The target is the cobalt-zinc-cadmium resistance protein CzcC from Acetobacteraceae, possibly a single domain of it: MRRFGDSNETAFVAGASIPLPFYDRNQGGIARAQAEVTRAEAEADRGRSVLVATLVAAEQRLALAWRSADTLRRTALPSAEQAARFATLGYGEGRFSFLEVLDAQRALSDTRAQLVEAIQAFHALRAQVQRLRGDLPAVSPQPVNAPNGSAR

The starting design is a 64-residue minibinder: KKEAREALRKFVKVISRFRRFARAVPADGDGSTSADEVEEIIDILEEIAEEMEEAADELREKLR

A model of the two together, with the target as the first chain:
């Protein structure tokens, strides 16, 4: 019931206050000071909200860059390596032309270059996320270890 | 066999398509492409990568 609930508290406040002729001047200054504090608090909240949204967006892009590098490392590169191996084998057995082997080898070389570029992009975005976080105390994105020959 | 040659040519075509989509993923985060658009491109890349794996496996099988 909200209808008259606030009126019960008025009797206590009335017992504590003394009306003085100076109230109008002090109340005007107090109201202006309260409005300035409220505005400053709203501006701080808005600034904090923008920083959080910017960080969340940057972290999402970092995760996407990781997915791209991971796909290249786990699927595209091994597939290109396999195709190059079997194209070379088939050429040695007289089943492929040299041009067909060259196409497979170029595909492997291109996939390797794309993986290097994807790793570089991930690190650039990771640095951007870390800069936006400032001096965060405990939690950071998991670092991406560079893939090496053990990935095949 | 001619089936092995076709499998190799299919693989080369699939990797050319993969290369084009992989280059579309923004590397520097300049903000010209939204995260939703980047995610869609990466979903397509994952599908094409599965096609690459299938084509490479088909090449292996056709050489037997």
């Amino acid at each position: 019931m909200r209808r008259f609930g606030d009126s019960n508290e008025t009797a206590f406040v009335a017992g504590a206050s003394i009306p003085l002729p100076f109230y109008d001047r002090n109340q005007g200054g107090i109201a202006r000071a309260q409005a300035e504090v409220t505005r400053a608090e709203a501006e701080a909240d808005r600034g904090r909200s923008v920083l959080v949204a910017t960080l969340v967006a940057a972290e999402q892009r970092l995760a996407l860059a990781w997915r791209s590098a991971d796909t290249l490392r786990r699927t595209a590169l091994p597939s290109a390596e396999q195709a190059a191996r079997f194209a070379t084998l088939g050429y040695g057995e007289g089943r492929f032309s040299f041009l067909e082997v060259l196409d497979a080898q170029r595909a492997l070389s291109d996939t390797r270059a794309q993986l290097v570029e994807a790793i570089q992009a991930f690190h650039a975005l990771r640095a951007q996320v870390q800069r936006l976080r400032g001096d965060l105390p405990a939690v950071s994105p998991q670092p991406v270890n560079a893939p090496n020959g053990s990935a095949r | 066999k001619k089936e092995a040659r076709e499998a190799l040519r299919k693989f080369v075509k699939v990797i050319s398509r993969f290369r084009r989509f992989a280059r579309a993923v923004p590397a520097d985060g300049d903000g010209s492409t939204s995260a939703d658009e980047v995610e869609e491109i990466i979903d397509i890349l994952e599908e094409i990568a599965e096609e690459m794996e299938e084509a490479a496996d088909e090449l292996r099988e056709k050489l037997r």

The site spans helical target residues from around R61 to F86 and from E100 to Q114, together with loop residues R95 and F96. The binder covers it with two helices joined by a loop. All structures and effects on binding are computed, and none is measured. Each design carries one mutation relative to its parent, the best design so far.

With L59->F, the binder is predicted to bind far worse. Binder L59, on the second helix, fits against target A83, F86 and F96, whereas the variant yields no reliable pose. The ring may be too bulky for this space.

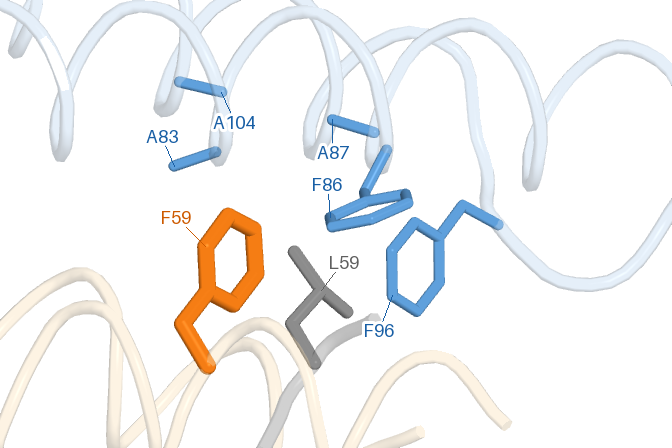
L59->F near target A83, F86 and F96, with the old side chain gray, the new one orange and target residues blue. Each close-up shows one of several predicted models, with close polar atoms joined by dashes; the text counts only contacts that most of the models share.

In the E46->Q variant, predicted recognition of the target is poorer. Binder E46, midway along the second helix, forms a salt bridge with target R67 and rests against T71. Glutamine hydrogen-bonds to both, but these neutral bonds apparently do not replace the charge pair.

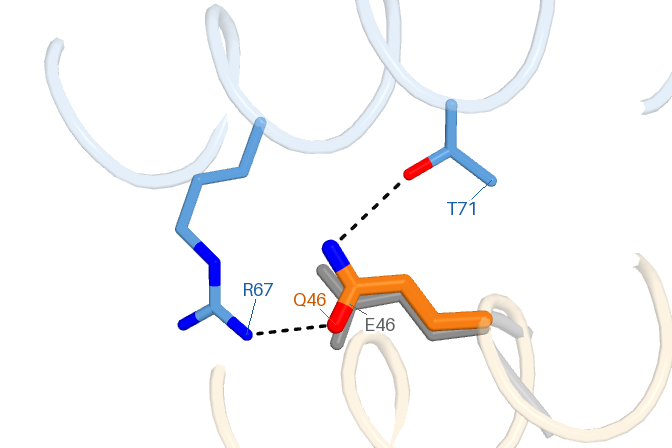
E46->Q with target R67 and T71.

The R19->Q variant's engagement with the target likely strengthens. Binder R19, on the first helix, touches target Q114 and forms a salt bridge with D110. Glutamine gives up that bridge, keeps Q114 and hydrogen-bonds to the backbone of target A107, while binder E53 gains contact with target T75. A shorter, neutral side chain may let the helices seat better. This design becomes the parent.

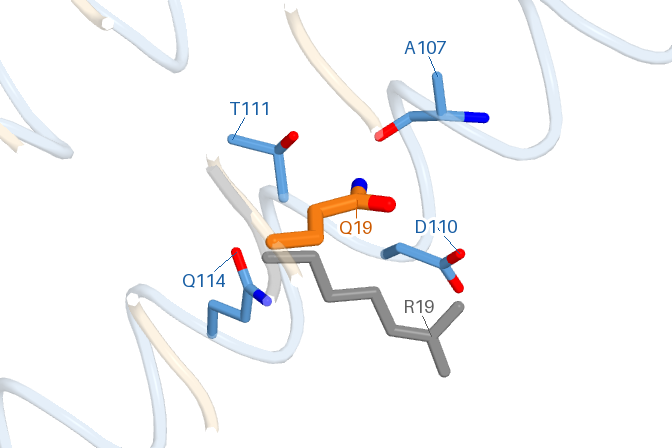
R19->Q with target A107, D110, T111 and Q114.

The A4->L variant is expected to associate less readily than the parent. Binder A4, near the N-terminus, lies against target F96. Leucine also reaches target R95, but binder L59 loses its contact with F96, so the extra bulk may disturb neighboring packing in this parent.

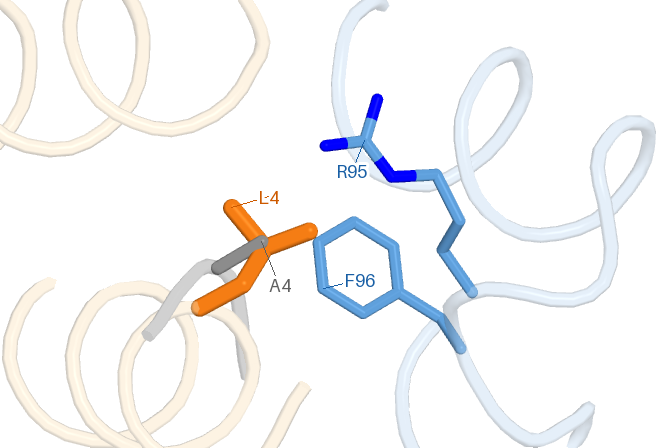
A4->L with target R95 and F96.

Predicted affinity after E50->Q shows essentially no departure from the parent. Either side chain at this second-helix position only grazes target T75, which suggests that the charge matters little. The parent is retained.

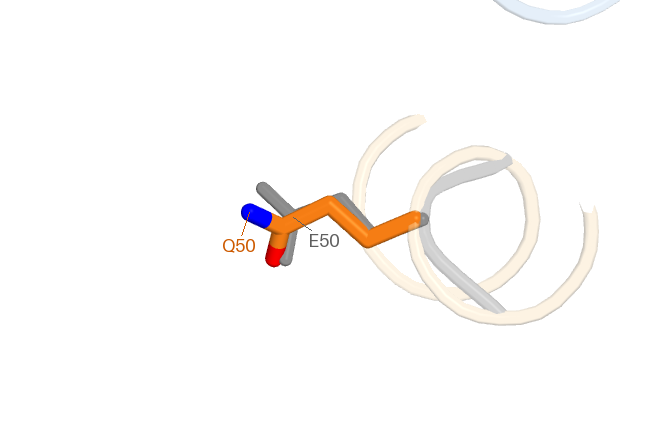
E50->Q, with no target residue close enough to be drawn.

With E46->D, modelled binding ends up much weaker. Aspartate keeps the salt bridge to target R67 but no longer reaches T71. Binder E39 loses target L64 and its own bridge to R67, binder T33 loses a backbone hydrogen bond to target R61, and binder V25 and I41 move onto L64. The shorter acid may hold R67 only at the cost of a shifted interface. Together with the glutamine result, this suggests that both charge and length matter.

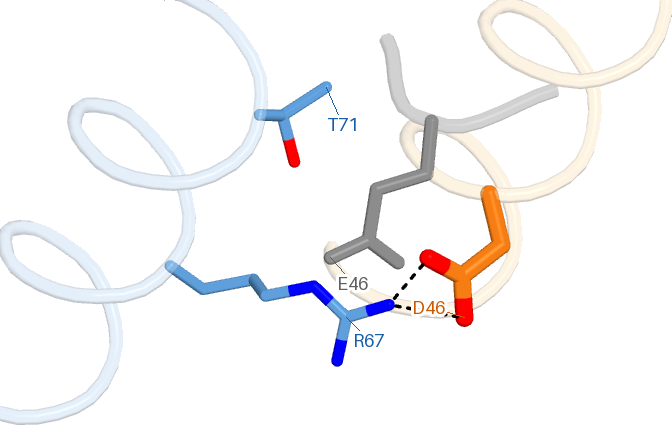
E46->D with target R67 and T71.

In the A49->W variant, computed recognition is far poorer. Binder A49, on the second helix, sits against target T75, and with tryptophan no dependable pose emerges. The helices probably approach too closely here to admit an indole ring.

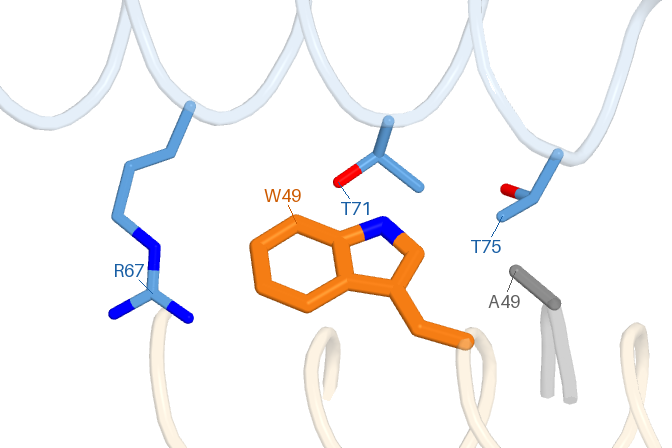
A49->W near target R67, T71 and T75.

With D28->E, engagement likely fades. Binder D28, in the connecting loop, only brushes target L125, and glutamate makes no lasting target contact. So small a change in contacts does not explain the decline.

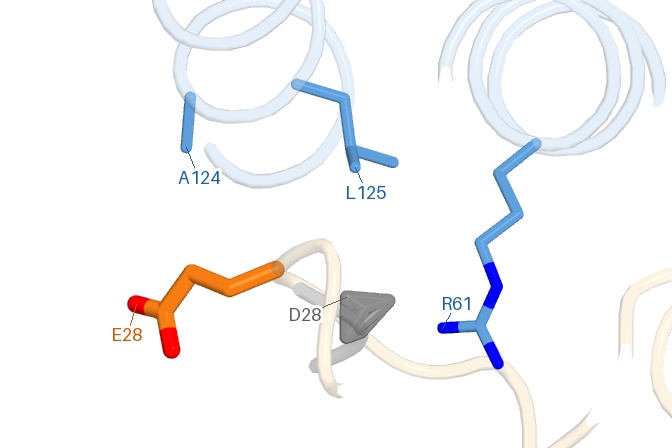
D28->E near target R61, A124 and L125.

The R60->L variant is predicted to associate far less readily. Arginine and leucine both lie against target F86 from the end of the binder's second helix. However, binder Q19 loses its hydrogen bond to the target A107 backbone, and binder A56 loses target Q82. Arginine's length and polar tip may help set the pose in a way that hydrophobic contact alone cannot.

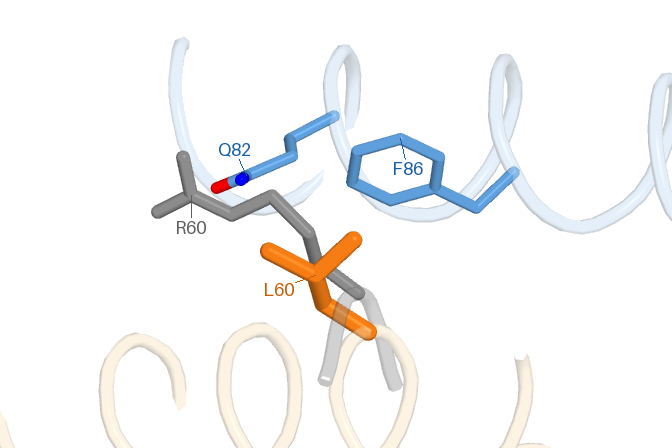
R60->L with target Q82 and F86.

Predicted affinity improves with A22->I. Binder A22, late in the first helix, scarcely reaches target Q114, while isoleucine settles against target S68 and plausibly fills a gap. Along the same helix, binder F11 trades target A80 for Q82, binder I15 trades A107 for S79, and binder V12 gains A104. Binder T33 loses its hydrogen bond to target R61. The new parent carries R19->Q and A22->I.

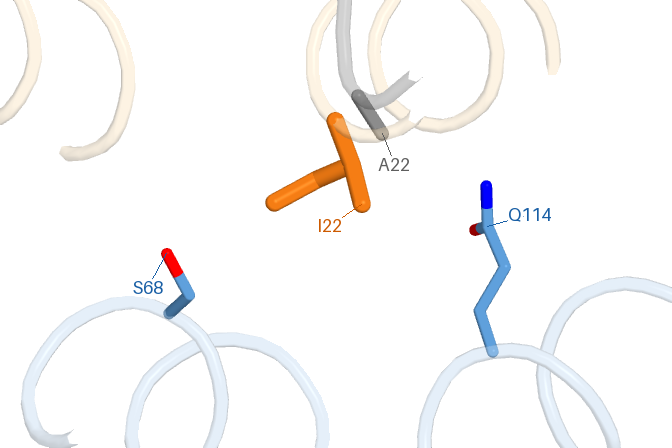
A22->I with target S68 and Q114.

With V12->L, the binder is expected to bind about as well as before. Both first-helix side chains contact target D103 and A104. Small changes elsewhere appear to cancel: binder I22 gains target L72, for example, while binder I15 loses target S79. Valine stays.

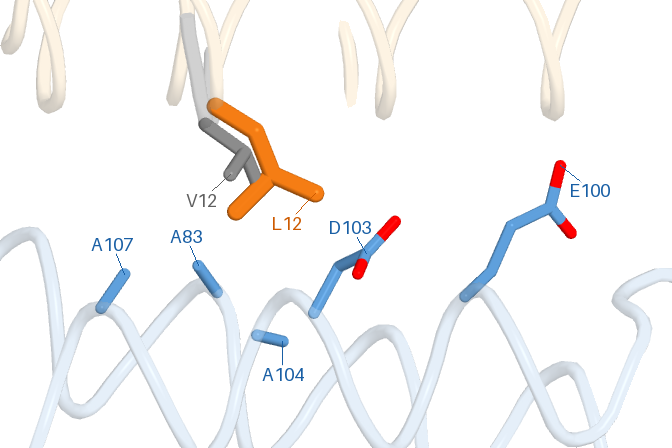
V12->L near target A83, E100, D103, A104 and A107.

In the V38->A variant, predicted recognition is much poorer. Binder V38, early in the second helix, rests on target Q60, whereas alanine only skims target L64. Despite some new contacts elsewhere, binder I22 loses target S68 and binder M52 loses target S79. Valine's branched side chain probably supports this end of the interface.

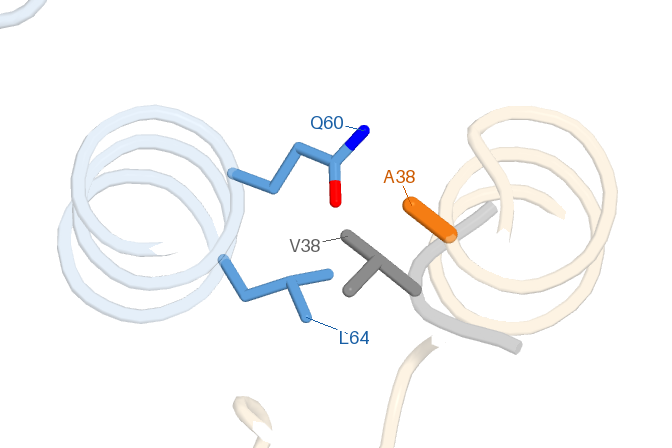
V38->A with target Q60 and L64.

The I22->Q variant's engagement likely falls sharply. Glutamine exchanges isoleucine's firm contact with target S68 for glancing ones with S68, L72, Q114 and A118. Binder Q19 also loses a backbone hydrogen bond to target Q114, and binder I15 loses target S79. Taken with alanine, this suggests that the position needs nonpolar bulk, and that reach alone is insufficient.

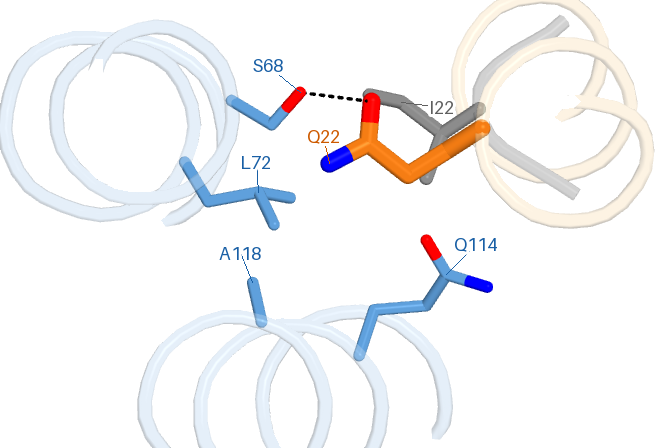
I22->Q with target S68, L72, Q114 and A118.

The E53->D variant is modelled to associate much less readily than the parent. Binder E53, on the second helix, leans on target T75, while aspartate is barely within reach of T75 and S79. The charge is unchanged, so the loss probably reflects the missing methylene and the packing it allows.

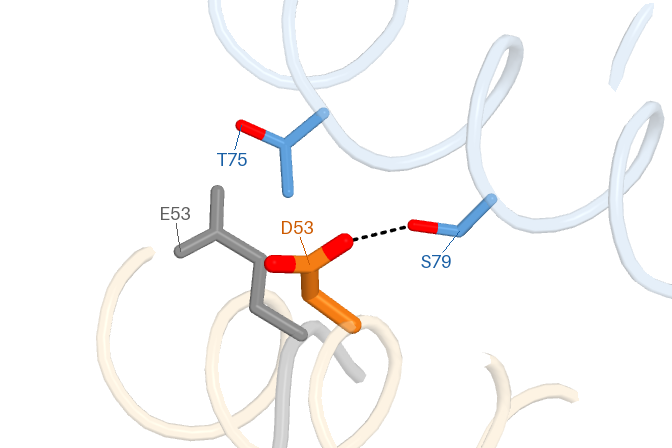
E53->D with target T75 and S79.

Predicted affinity rises with A56->L. In the parent, binder A56 on the second helix hardly meets target Q82. Leucine contacts target S79, Q82, A83 and F86, apparently filling an open hollow. Binder F11 shifts from target Q82 back to A80, and binder L45 and L59 gain target T71 and A83, respectively, although binder V12 and I15 lose target A104 and S79. The mutation joins the parent.

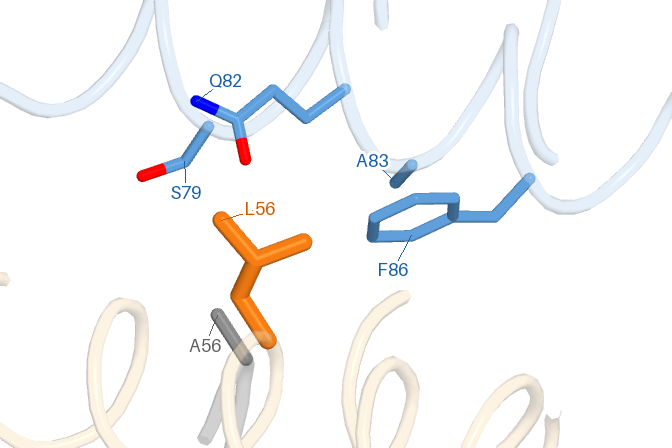
A56->L with target S79, Q82, A83 and F86.

With G29->L, computed binding remains about the same. Glycine in the binder's loop makes only marginal contact with target R61. Leucine lies against target R61 and L64 and adds a backbone hydrogen bond to R61, but binder I22 loses target S68, which may offset the gain. The mutation is not kept.

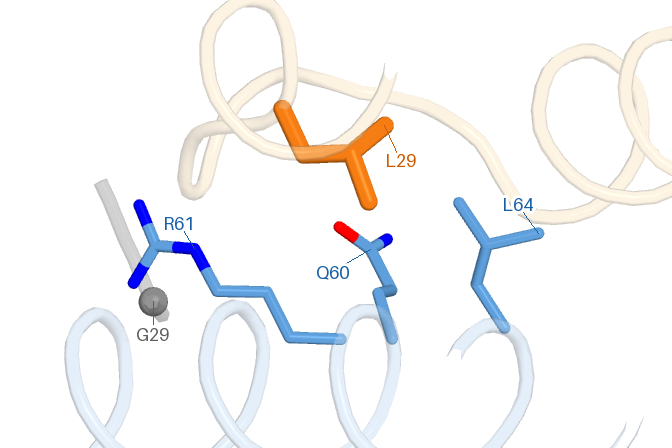
G29->L with target Q60, R61 and L64, with the old binder laid onto the new pose.

When A4->L is made in the current parent, predicted recognition is intact. Leucine again adds target R95 to the F96 contact. Binder K62 gains a backbone hydrogen bond to R95, but binder L63 loses its packing against R95 and F96, and binder L8 loses target A87. In both parents, leucine seems to add contact at its neighbors' expense, and alanine is retained.

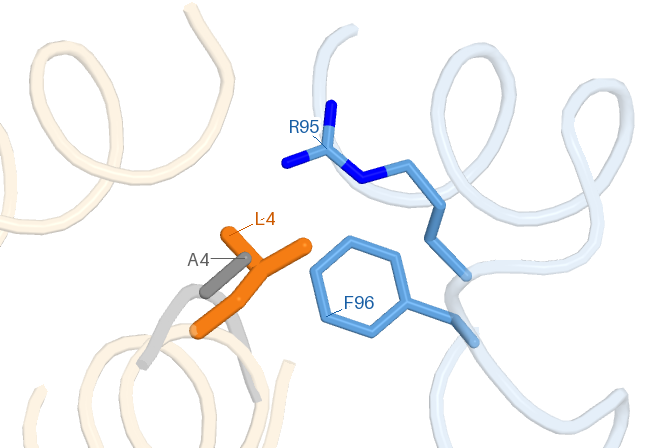
A4->L in the later parent, with target R95 and F96.

The best design combines R19->Q, A22->I and A56->L. It has a confidently modelled interface and is predicted to bind far better than the starting design. Its sequence is: KKEAREALRKFVKVISRFQRFIRAVPADGDGSTSADEVEEIIDILEEIAEEMEEALDELREKLR

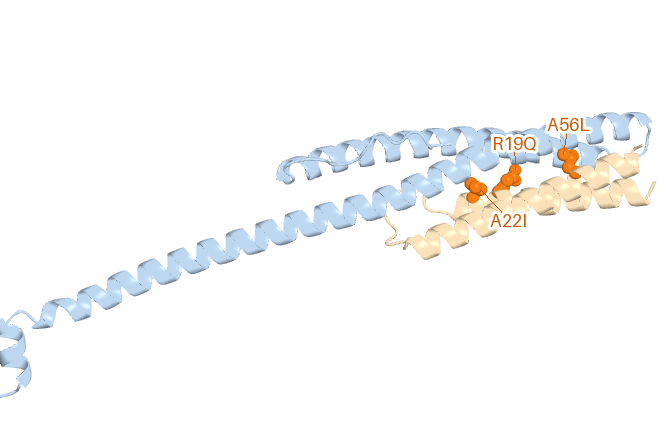
The final complex, with the target pale blue, the binder pale orange and side chains that differ from the start as orange spheres.

Against this target, the predictions favor aliphatic side chains matched to the space available. Binder L56 and L59 cover the patch around target A83 and F86, I22 meets target S68, and V38 meets target Q60. Binder L8, F11, F18, M52 and L63 supply further packing, and R5 and R9 pair with target E100, although none of these is tested by mutation. Among the polar binder positions, the predictions favor glutamate at 46 for target R67, glutamate at 53 for T75, arginine at 60 beside Q82 and F86, and glutamine at 19 for hydrogen bonds to A107, T111 and Q114.

The predictions disfavor aromatic bulk in place of binder A49 or L59, shorter side chains at 38, 46 or 53, and a neutral amide at 22 or 46. Leucine at 60 and glutamate at 28 also fare poorly. The substitutions tried at 4, 12, 29 and 50 bring no predicted gain, and added contacts appear to help only when the rest of the interface can accommodate them.